Biochemist: The target is a ribosomal protein L7/L12 C-terminal domain-containing protein from Parvularcula marina, possibly just one domain: MESGATSLWLLFGVFILGYVMGRFARATDEDRALAQPAQDPGLLVSKLTAEARADIDNLLAEKKVIPAIRRLREDTGAGLRDAKLAVDEIRRSRPEL

The starting binder is a nanobody: QVQLQESGGGLVQTGGSLRLSCKASGRTSSRHVVAWSRQAPGKQREFVASINWSDGSTYYSGSVKGRFTVSRDNAKETVYLQMNDLKPEDSAVYYCAAIVPVRVGGRRRSVDYWGRGTQVTVSS

The two are predicted to dock like this:
Amino acid sequence: MESGATSLWLLFGVFILGYVMGRFARATDEDRALAQPAQDPGLLVSKLTAEARADIDNLLAEKKVIPAIRRLREDTGAGLRDAKLAVDEIRRSRPEL
Amino acid sequence: QVQLQESGGGLVQTGGSLRLSCKASGRTSSRHVVAWSRQAPGKQREFVASINWSDGSTYYSGSVKGRFTVSRDNAKETVYLQMNDLKPEDSAVYYCAAIVPVRVGGRRRSVDYWGRGTQVTVSS
């Protein structure tokens, strides 16, 4: 049974690799969501509900940029980068008010 | 499924005007948004303007604000893009899209239906 100890280490190693790869599979779903193709900021703004747009406008009037980005992401499902660009688009269109 | 047909494109001189139409057929929603985008050769598609079907609210990109007007005709299920004071940089294929809201779990998402496009060419 000269390969018995080697076989146990190989089985343990295969199990650990399988466990680790399973954990990475879940992480890649989140990574895929973060790597979604860039969306046009204007198109994203046009997807907002009236409620979300009003909430975002109010948050920006209070200079709460990060909460505004979060609100836009909640309403549209956009990735962080696209949501930041869309909020920047809204801020640019309303600088004087 | 929603199908969209753009029309009204053509050749026009700088300073001229055109009106594009986007007619929807198939399943529609009272909550959808109609957006206009355009794509010039070798460039990425860019947002132009949109109208929310339910409340008639509009939104314009900075490059067209004041020159373009989006409107709707509920009876004809048609959205218009009135383009005034046209410039050579407005030359592109113009697409309309129906943005239909959906929910996936507790999150809002959308399904976007695009038309085939209509060519607008602005000569100097």

Where do they meet?

Structural biologist: Mainly around the target's Gly42 to Lys47 helix, and at its Asp75. Numbering is sequential along each chain, not by antibody convention. All structures and outcomes here are computed, not measured.

Biochemist: What happens with the binder mutations Ser50 to Thr, Tyr59 to Gln and Arg107 to Gln?

Structural biologist: The variant ranks far below the start, our running best. Tyr59 lay against target Gly42 and Val45, so losing its ring may hurt, but no reliable pose emerges to show new contacts.

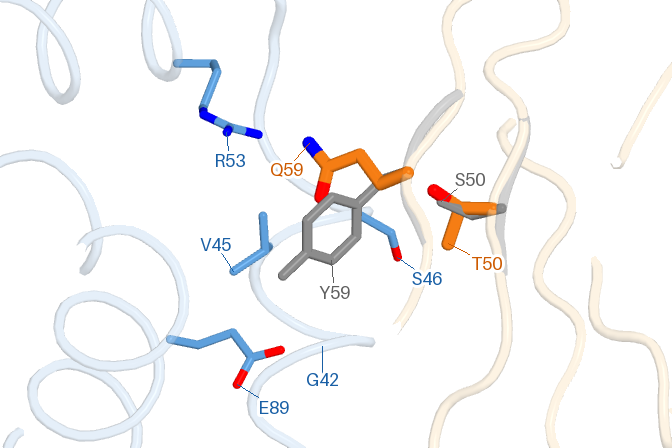
Tyr59 to Gln and Ser50 to Thr overlaid on the earlier pose, old side chains gray and new orange, with target Gly42, Val45 and Ser46 blue. Here and below, any dashes link polar atoms that lie close in one sampled model; the text counts only contacts that most of the models share.

Biochemist: Asp55 to Ile, Tyr59 to Phe and Asp112 to Trp?

Structural biologist: Predicted binding is much weaker. Tryptophan cannot keep Asp112's salt bridge to target Lys47, a plausible cause, though the variant's placement is uncertain.

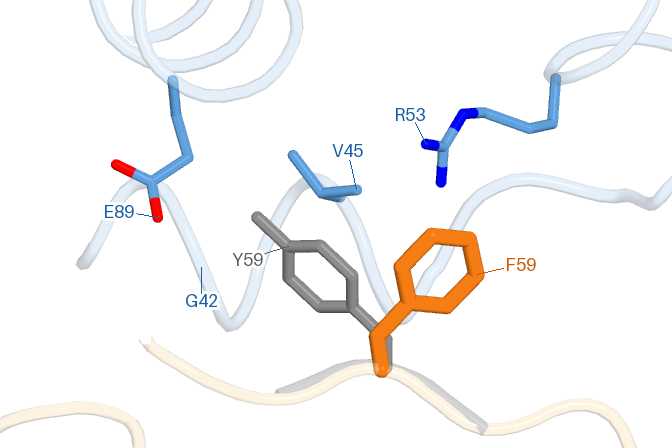
Tyr59 to Phe, overlaid near target Gly42 and Val45.

Biochemist: Ile99 to Asn, Arg107 to Gln and Arg108 to Lys?

Structural biologist: This ranks far worse, with no dependable pose. Ile99 rested against target Leu43 and Lys47, a patch that may suit polar asparagine poorly.

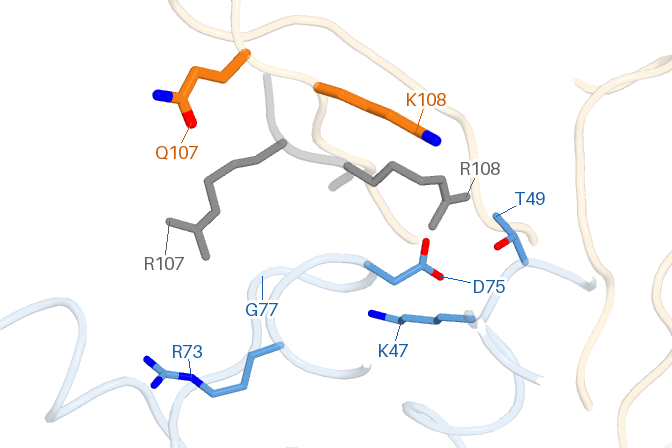
Arg108 to Lys and Arg107 to Gln, overlaid near target Thr49 and Asp75.

Biochemist: How about Ile99 to Asp, Arg108 to Tyr and Asp112 to Ala?

Structural biologist: They are expected to reduce affinity sharply. The new contacts are unresolved, but the side chains that formed salt bridges with target Asp75 and Lys47 are gone.

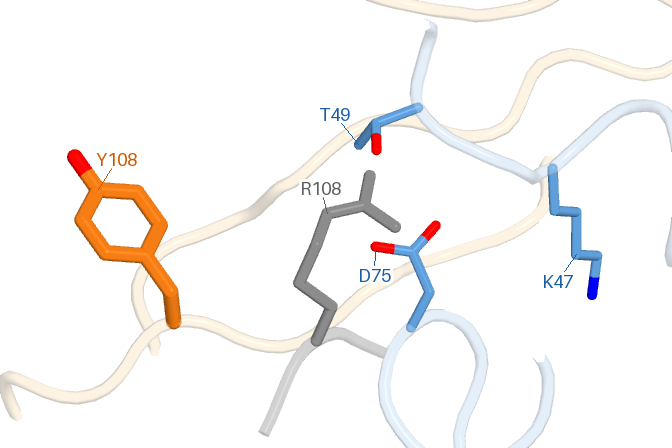
Arg108 to Tyr, overlaid near target Lys47 and Asp75.

Biochemist: Ser50 to Met with Arg108 to Gly?

Structural biologist: That ranks much lower and cannot be placed reliably. Glycine has no side chain to replace arginine's contacts with target Thr49 and Asp75.

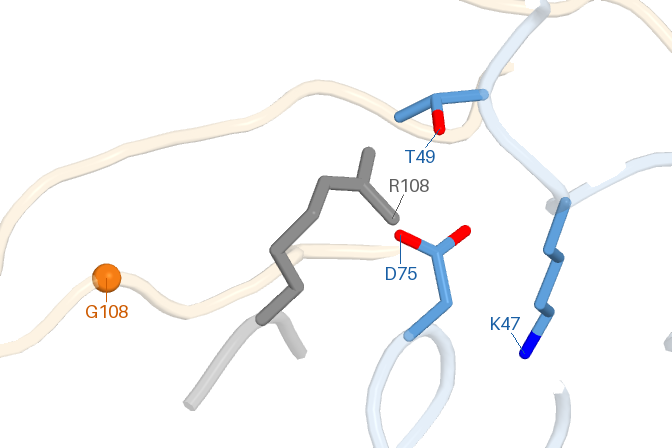
Arg108 to Gly, overlaid near target Thr49 and Asp75.

Biochemist: Tyr59 to His, Arg107 to Ser and Arg109 to Asn?

Structural biologist: These are predicted to diminish binding greatly. They may disturb Tyr59's fit against target Val45 and Arg109's against target Gly77, but the new arrangement is unclear.

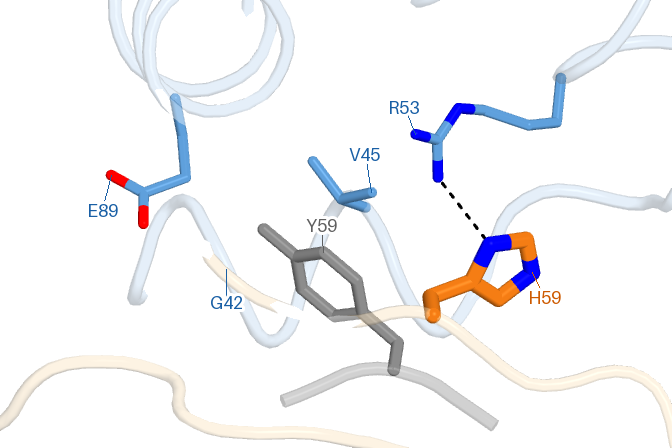
Tyr59 to His near target Gly42 and Val45.

Biochemist: Val33 to Pro, Ser50 to Tyr and Arg107 to Gly?

Structural biologist: The variant ranks far lower, without a trustworthy pose. Val33 and Ser50 only grazed target Ser46; proline might distort the binder's backbone, or tyrosine crowd the target helix.

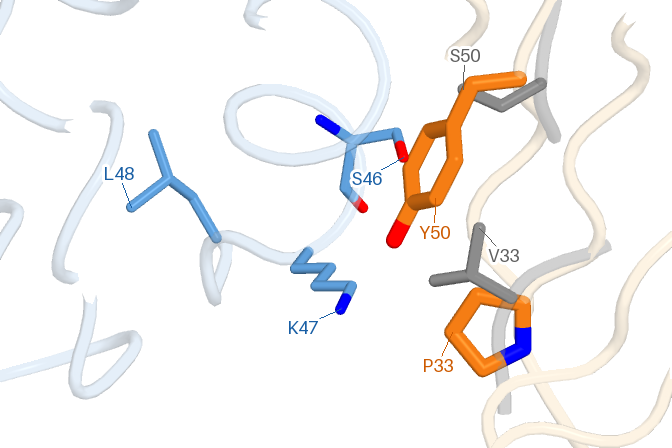
Ser50 to Tyr and Val33 to Pro, overlaid near target Ser46.

Biochemist: And Ser50 to Asn with Arg108 to Asn?

Structural biologist: Predicted binding is weaker. Neutral asparagine cannot reproduce Arg108's salt bridge with target Asp75, and where the variant sits is uncertain.

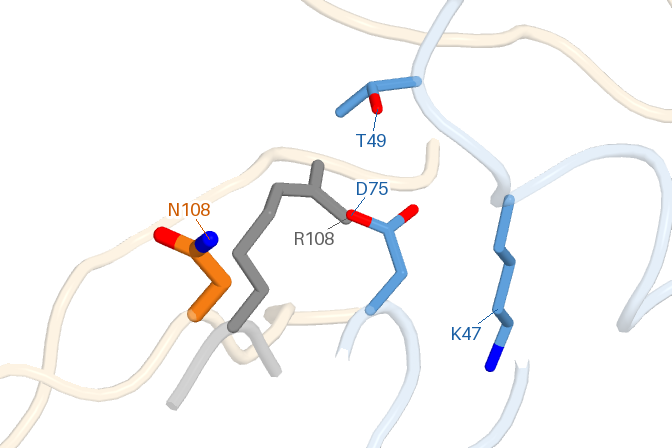
Arg108 to Asn, overlaid near target Thr49 and Asp75.

Biochemist: Tyr59 to Phe with Arg103 to Tyr?

Structural biologist: This ranks higher and becomes the running best. Phe59 keeps the contacts with target Gly42 and Val45 and adds the target's Glu89 and Ser93. Without its hydroxyl, the ring may settle better between these helices. Position 103 makes no steady contact before or after, though it could still contribute.

Elsewhere, binder Ser50 gains a hydrogen bond to target Ser46, which binder Phe47 no longer leans on. Binder Lys65 gains one to target Ser93's backbone.

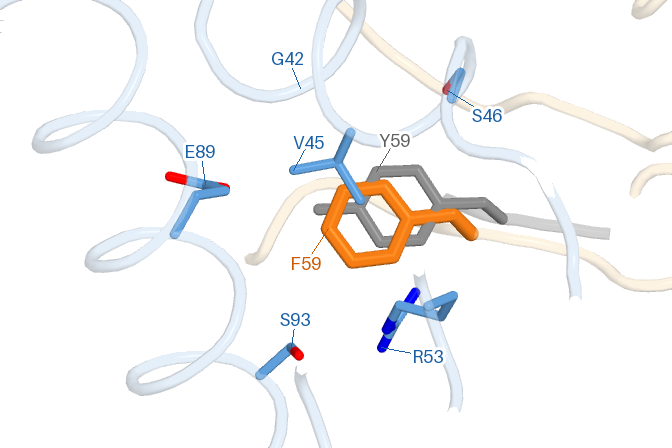
Tyr59 to Phe near target Gly42, Val45, Glu89 and Ser93.

Biochemist: From there, Ser50 to Lys and Phe59 to Trp?

Structural biologist: Expected affinity drops steeply, and no clear pose emerges. Both replacements are larger, perhaps too large for the spaces beside target Ser46 and Val45.

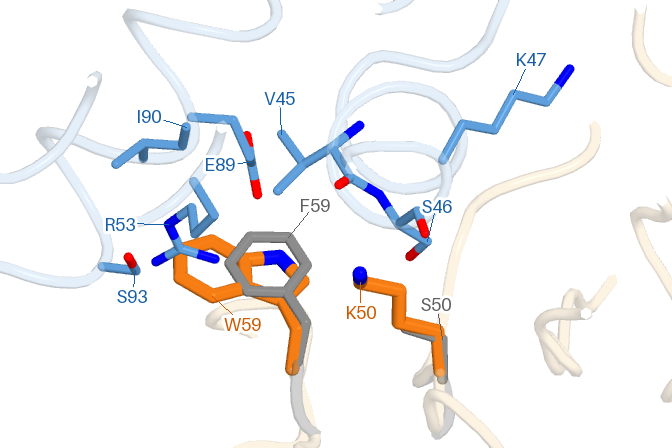
Phe59 to Trp and Ser50 to Lys, overlaid near target Val45 and Ser46.

Biochemist: Phe59 to Ile, Arg108 to Ile and Ser110 to Thr?

Structural biologist: That ranks much worse. The geometry is uncertain, but it gives up both the ring against target Val45 and the charge facing target Asp75.

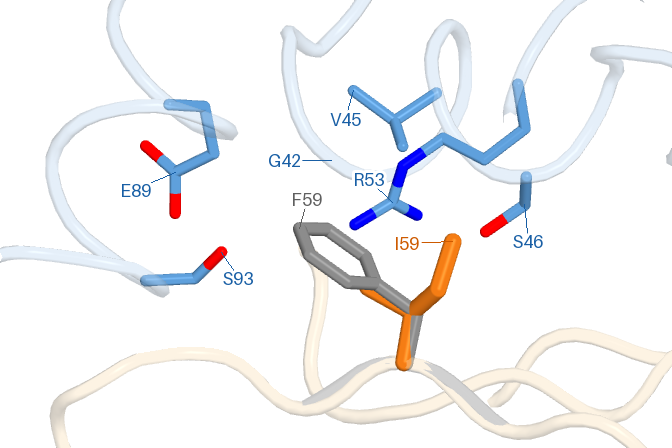
Phe59 to Ile, overlaid near target Val45 and Glu89.

Biochemist: Ser50 to Glu with Arg109 to Thr?

Structural biologist: Predicted binding is far weaker, with the placement unresolved. Arg109 only brushed target Thr76 and Gly77, so I suspect the long, charged glutamate, which replaces a hydrogen-bond partner of target Ser46.

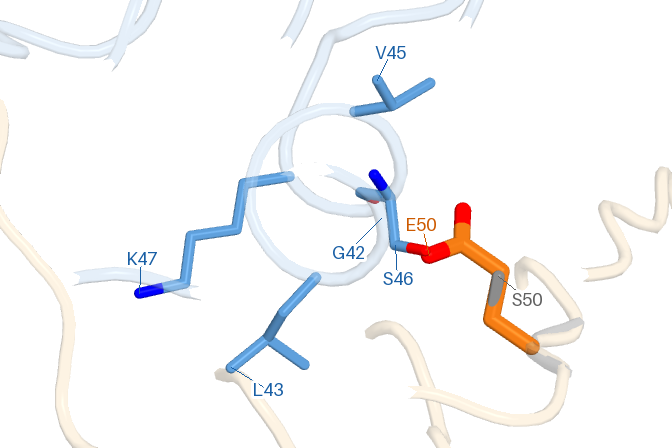
Ser50 to Glu, overlaid near target Val45 and Ser46.

Biochemist: Val33 to Asn, Asn52 to Ser and Ser110 to Thr?

Structural biologist: The variant ranks far higher and becomes the running best. Where valine merely skimmed target Ser46, Asn33 hydrogen-bonds to the backbone of target Ser46 and Leu48, a job an amide suits. Position 52 goes from no steady contact to grazing target Ala50. Thr110 keeps serine's hydrogen bond to target Lys47 and now also nestles against it, plausibly through the added methyl, while making a backbone hydrogen bond with target Gln36.

Binder Ser50 trades its hydrogen bond with target Ser46 for packing, Ile99 shifts from target Leu43 to Ser46, and Phe59 reaches target Ile90. No single mutation can take the credit.

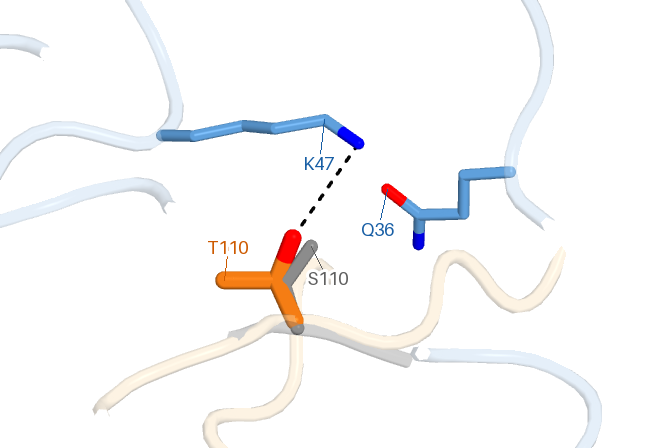
Ser110 to Thr near target Gln36 and Lys47, with the old binder laid onto the new pose.

Biochemist: On that design, Ile99 to Phe, Arg108 to Lys and Val111 to Ala?

Structural biologist: They are predicted to diminish binding greatly. Phe99 still meets target Ser46 and Lys47. Lys108 stays against target Thr49 but loses the salt bridge to target Asp75 and the hydrogen bonds to the target backbone, suggesting that charge alone cannot replace arginine's branched tip. Ala111 loses valine's contact with target Ala33, and binder Phe59, Lys65 and Arg109 also shed contacts.

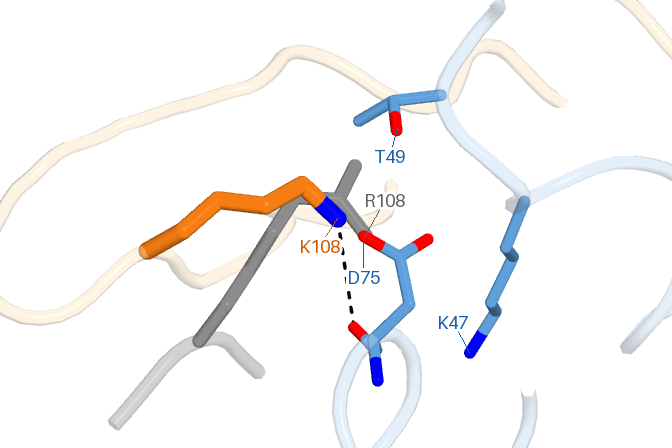
Arg108 to Lys near target Lys47, Thr49 and Asp75.

Biochemist: Ile99 to Leu with Arg108 to Leu?

Structural biologist: This ranks lower. Leu99 adds contact with target Leu43, but Leu108 only brushes target Asp75. The pose shifts, and despite some new contacts, binder Asn33 and Lys65 lose their hydrogen bonds to target Leu48 and Ser93, respectively. The gains apparently cannot offset the lost polar interactions.

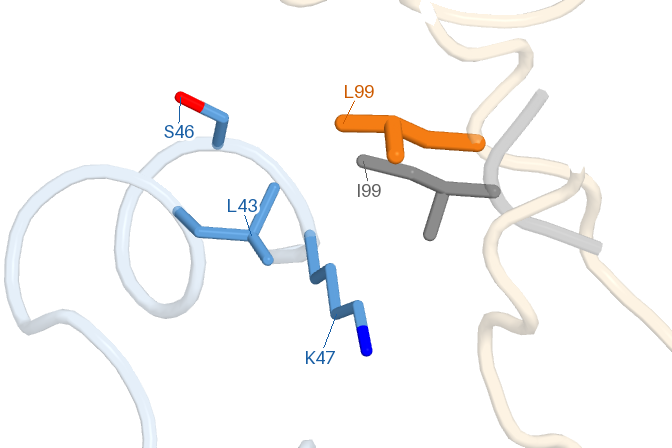
Ile99 to Leu near target Leu43, Ser46 and Lys47.

Biochemist: Ser50 to Pro, Tyr103 to Leu and Val104 to Thr?

Structural biologist: That ranks far worse and has no reliable pose. Proline may strain the binder beside target Ser46, while threonine adds polarity where Val104 lay against target Glu30 and Leu34.

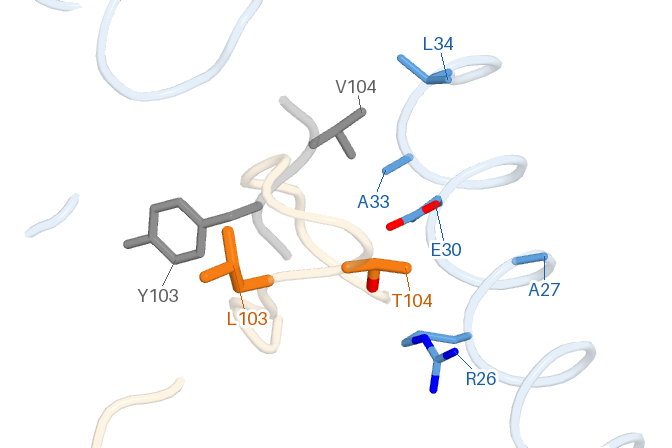
Val104 to Thr and Tyr103 to Leu, overlaid near target Glu30 and Leu34.

Biochemist: Ser52 to Val, Ile99 to Thr and Thr110 to Asp?

Structural biologist: They are expected to reduce affinity substantially. Ile99 and Thr110 both pressed against target Lys47. Aspartate might seem a natural partner for lysine, but lost packing could outweigh that attraction; the pose is too uncertain to tell.

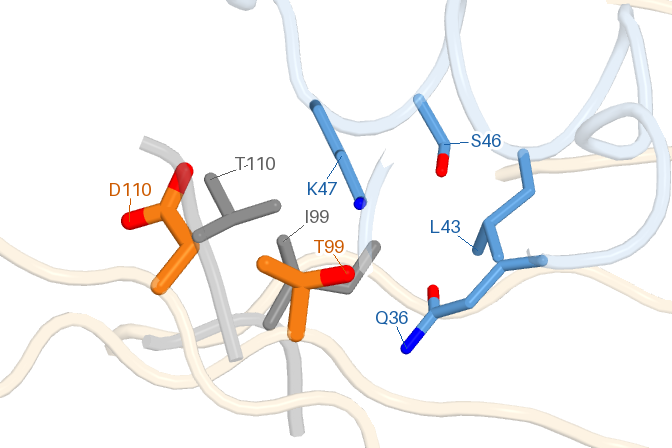
Ile99 to Thr and Thr110 to Asp near target Gln36, Ser46 and Lys47.

Biochemist: Which design is best overall?

Structural biologist: The one carrying Val33 to Asn, Asn52 to Ser, Tyr59 to Phe, Arg103 to Tyr and Ser110 to Thr. It ranks far above the start, with a confidently predicted interface: QVQLQESGGGLVQTGGSLRLSCKASGRTSSRHNVAWSRQAPGKQREFVASISWSDGSTFYSGSVKGRFTVSRDNAKETVYLQMNDLKPEDSAVYYCAAIVPVYVGGRRRTVDYWGRGTQVTVSS

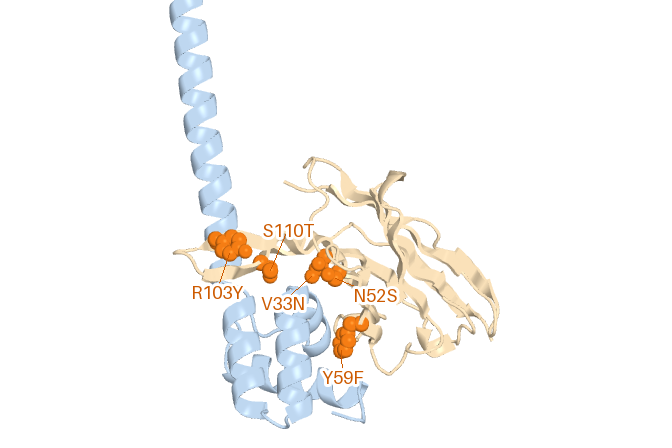
The final complex, target pale blue and binder pale orange, with side chains that differ from the start as orange spheres.

Biochemist: So what does this target want from a binder?

Structural biologist: The predictions favor surrounding target Lys47 with hydrophobic Ile99, Thr110's hydroxyl and methyl, and negatively charged Asp112. They also favor an amide at binder position 33 for the target backbone, phenylalanine at 59 between target Val45 and Ile90, and arginine at 108 for target Asp75. The framework's aromatic Phe47 and Trp114 cover target Leu43, and small Ser50 fits against target Ser46.

They argue against enlarging the binder's Ser50, making Ile99 polar, or replacing Arg108 or Asp112. Every such variant ranks lower, though each carries other mutations too, so the individual causes remain inferences.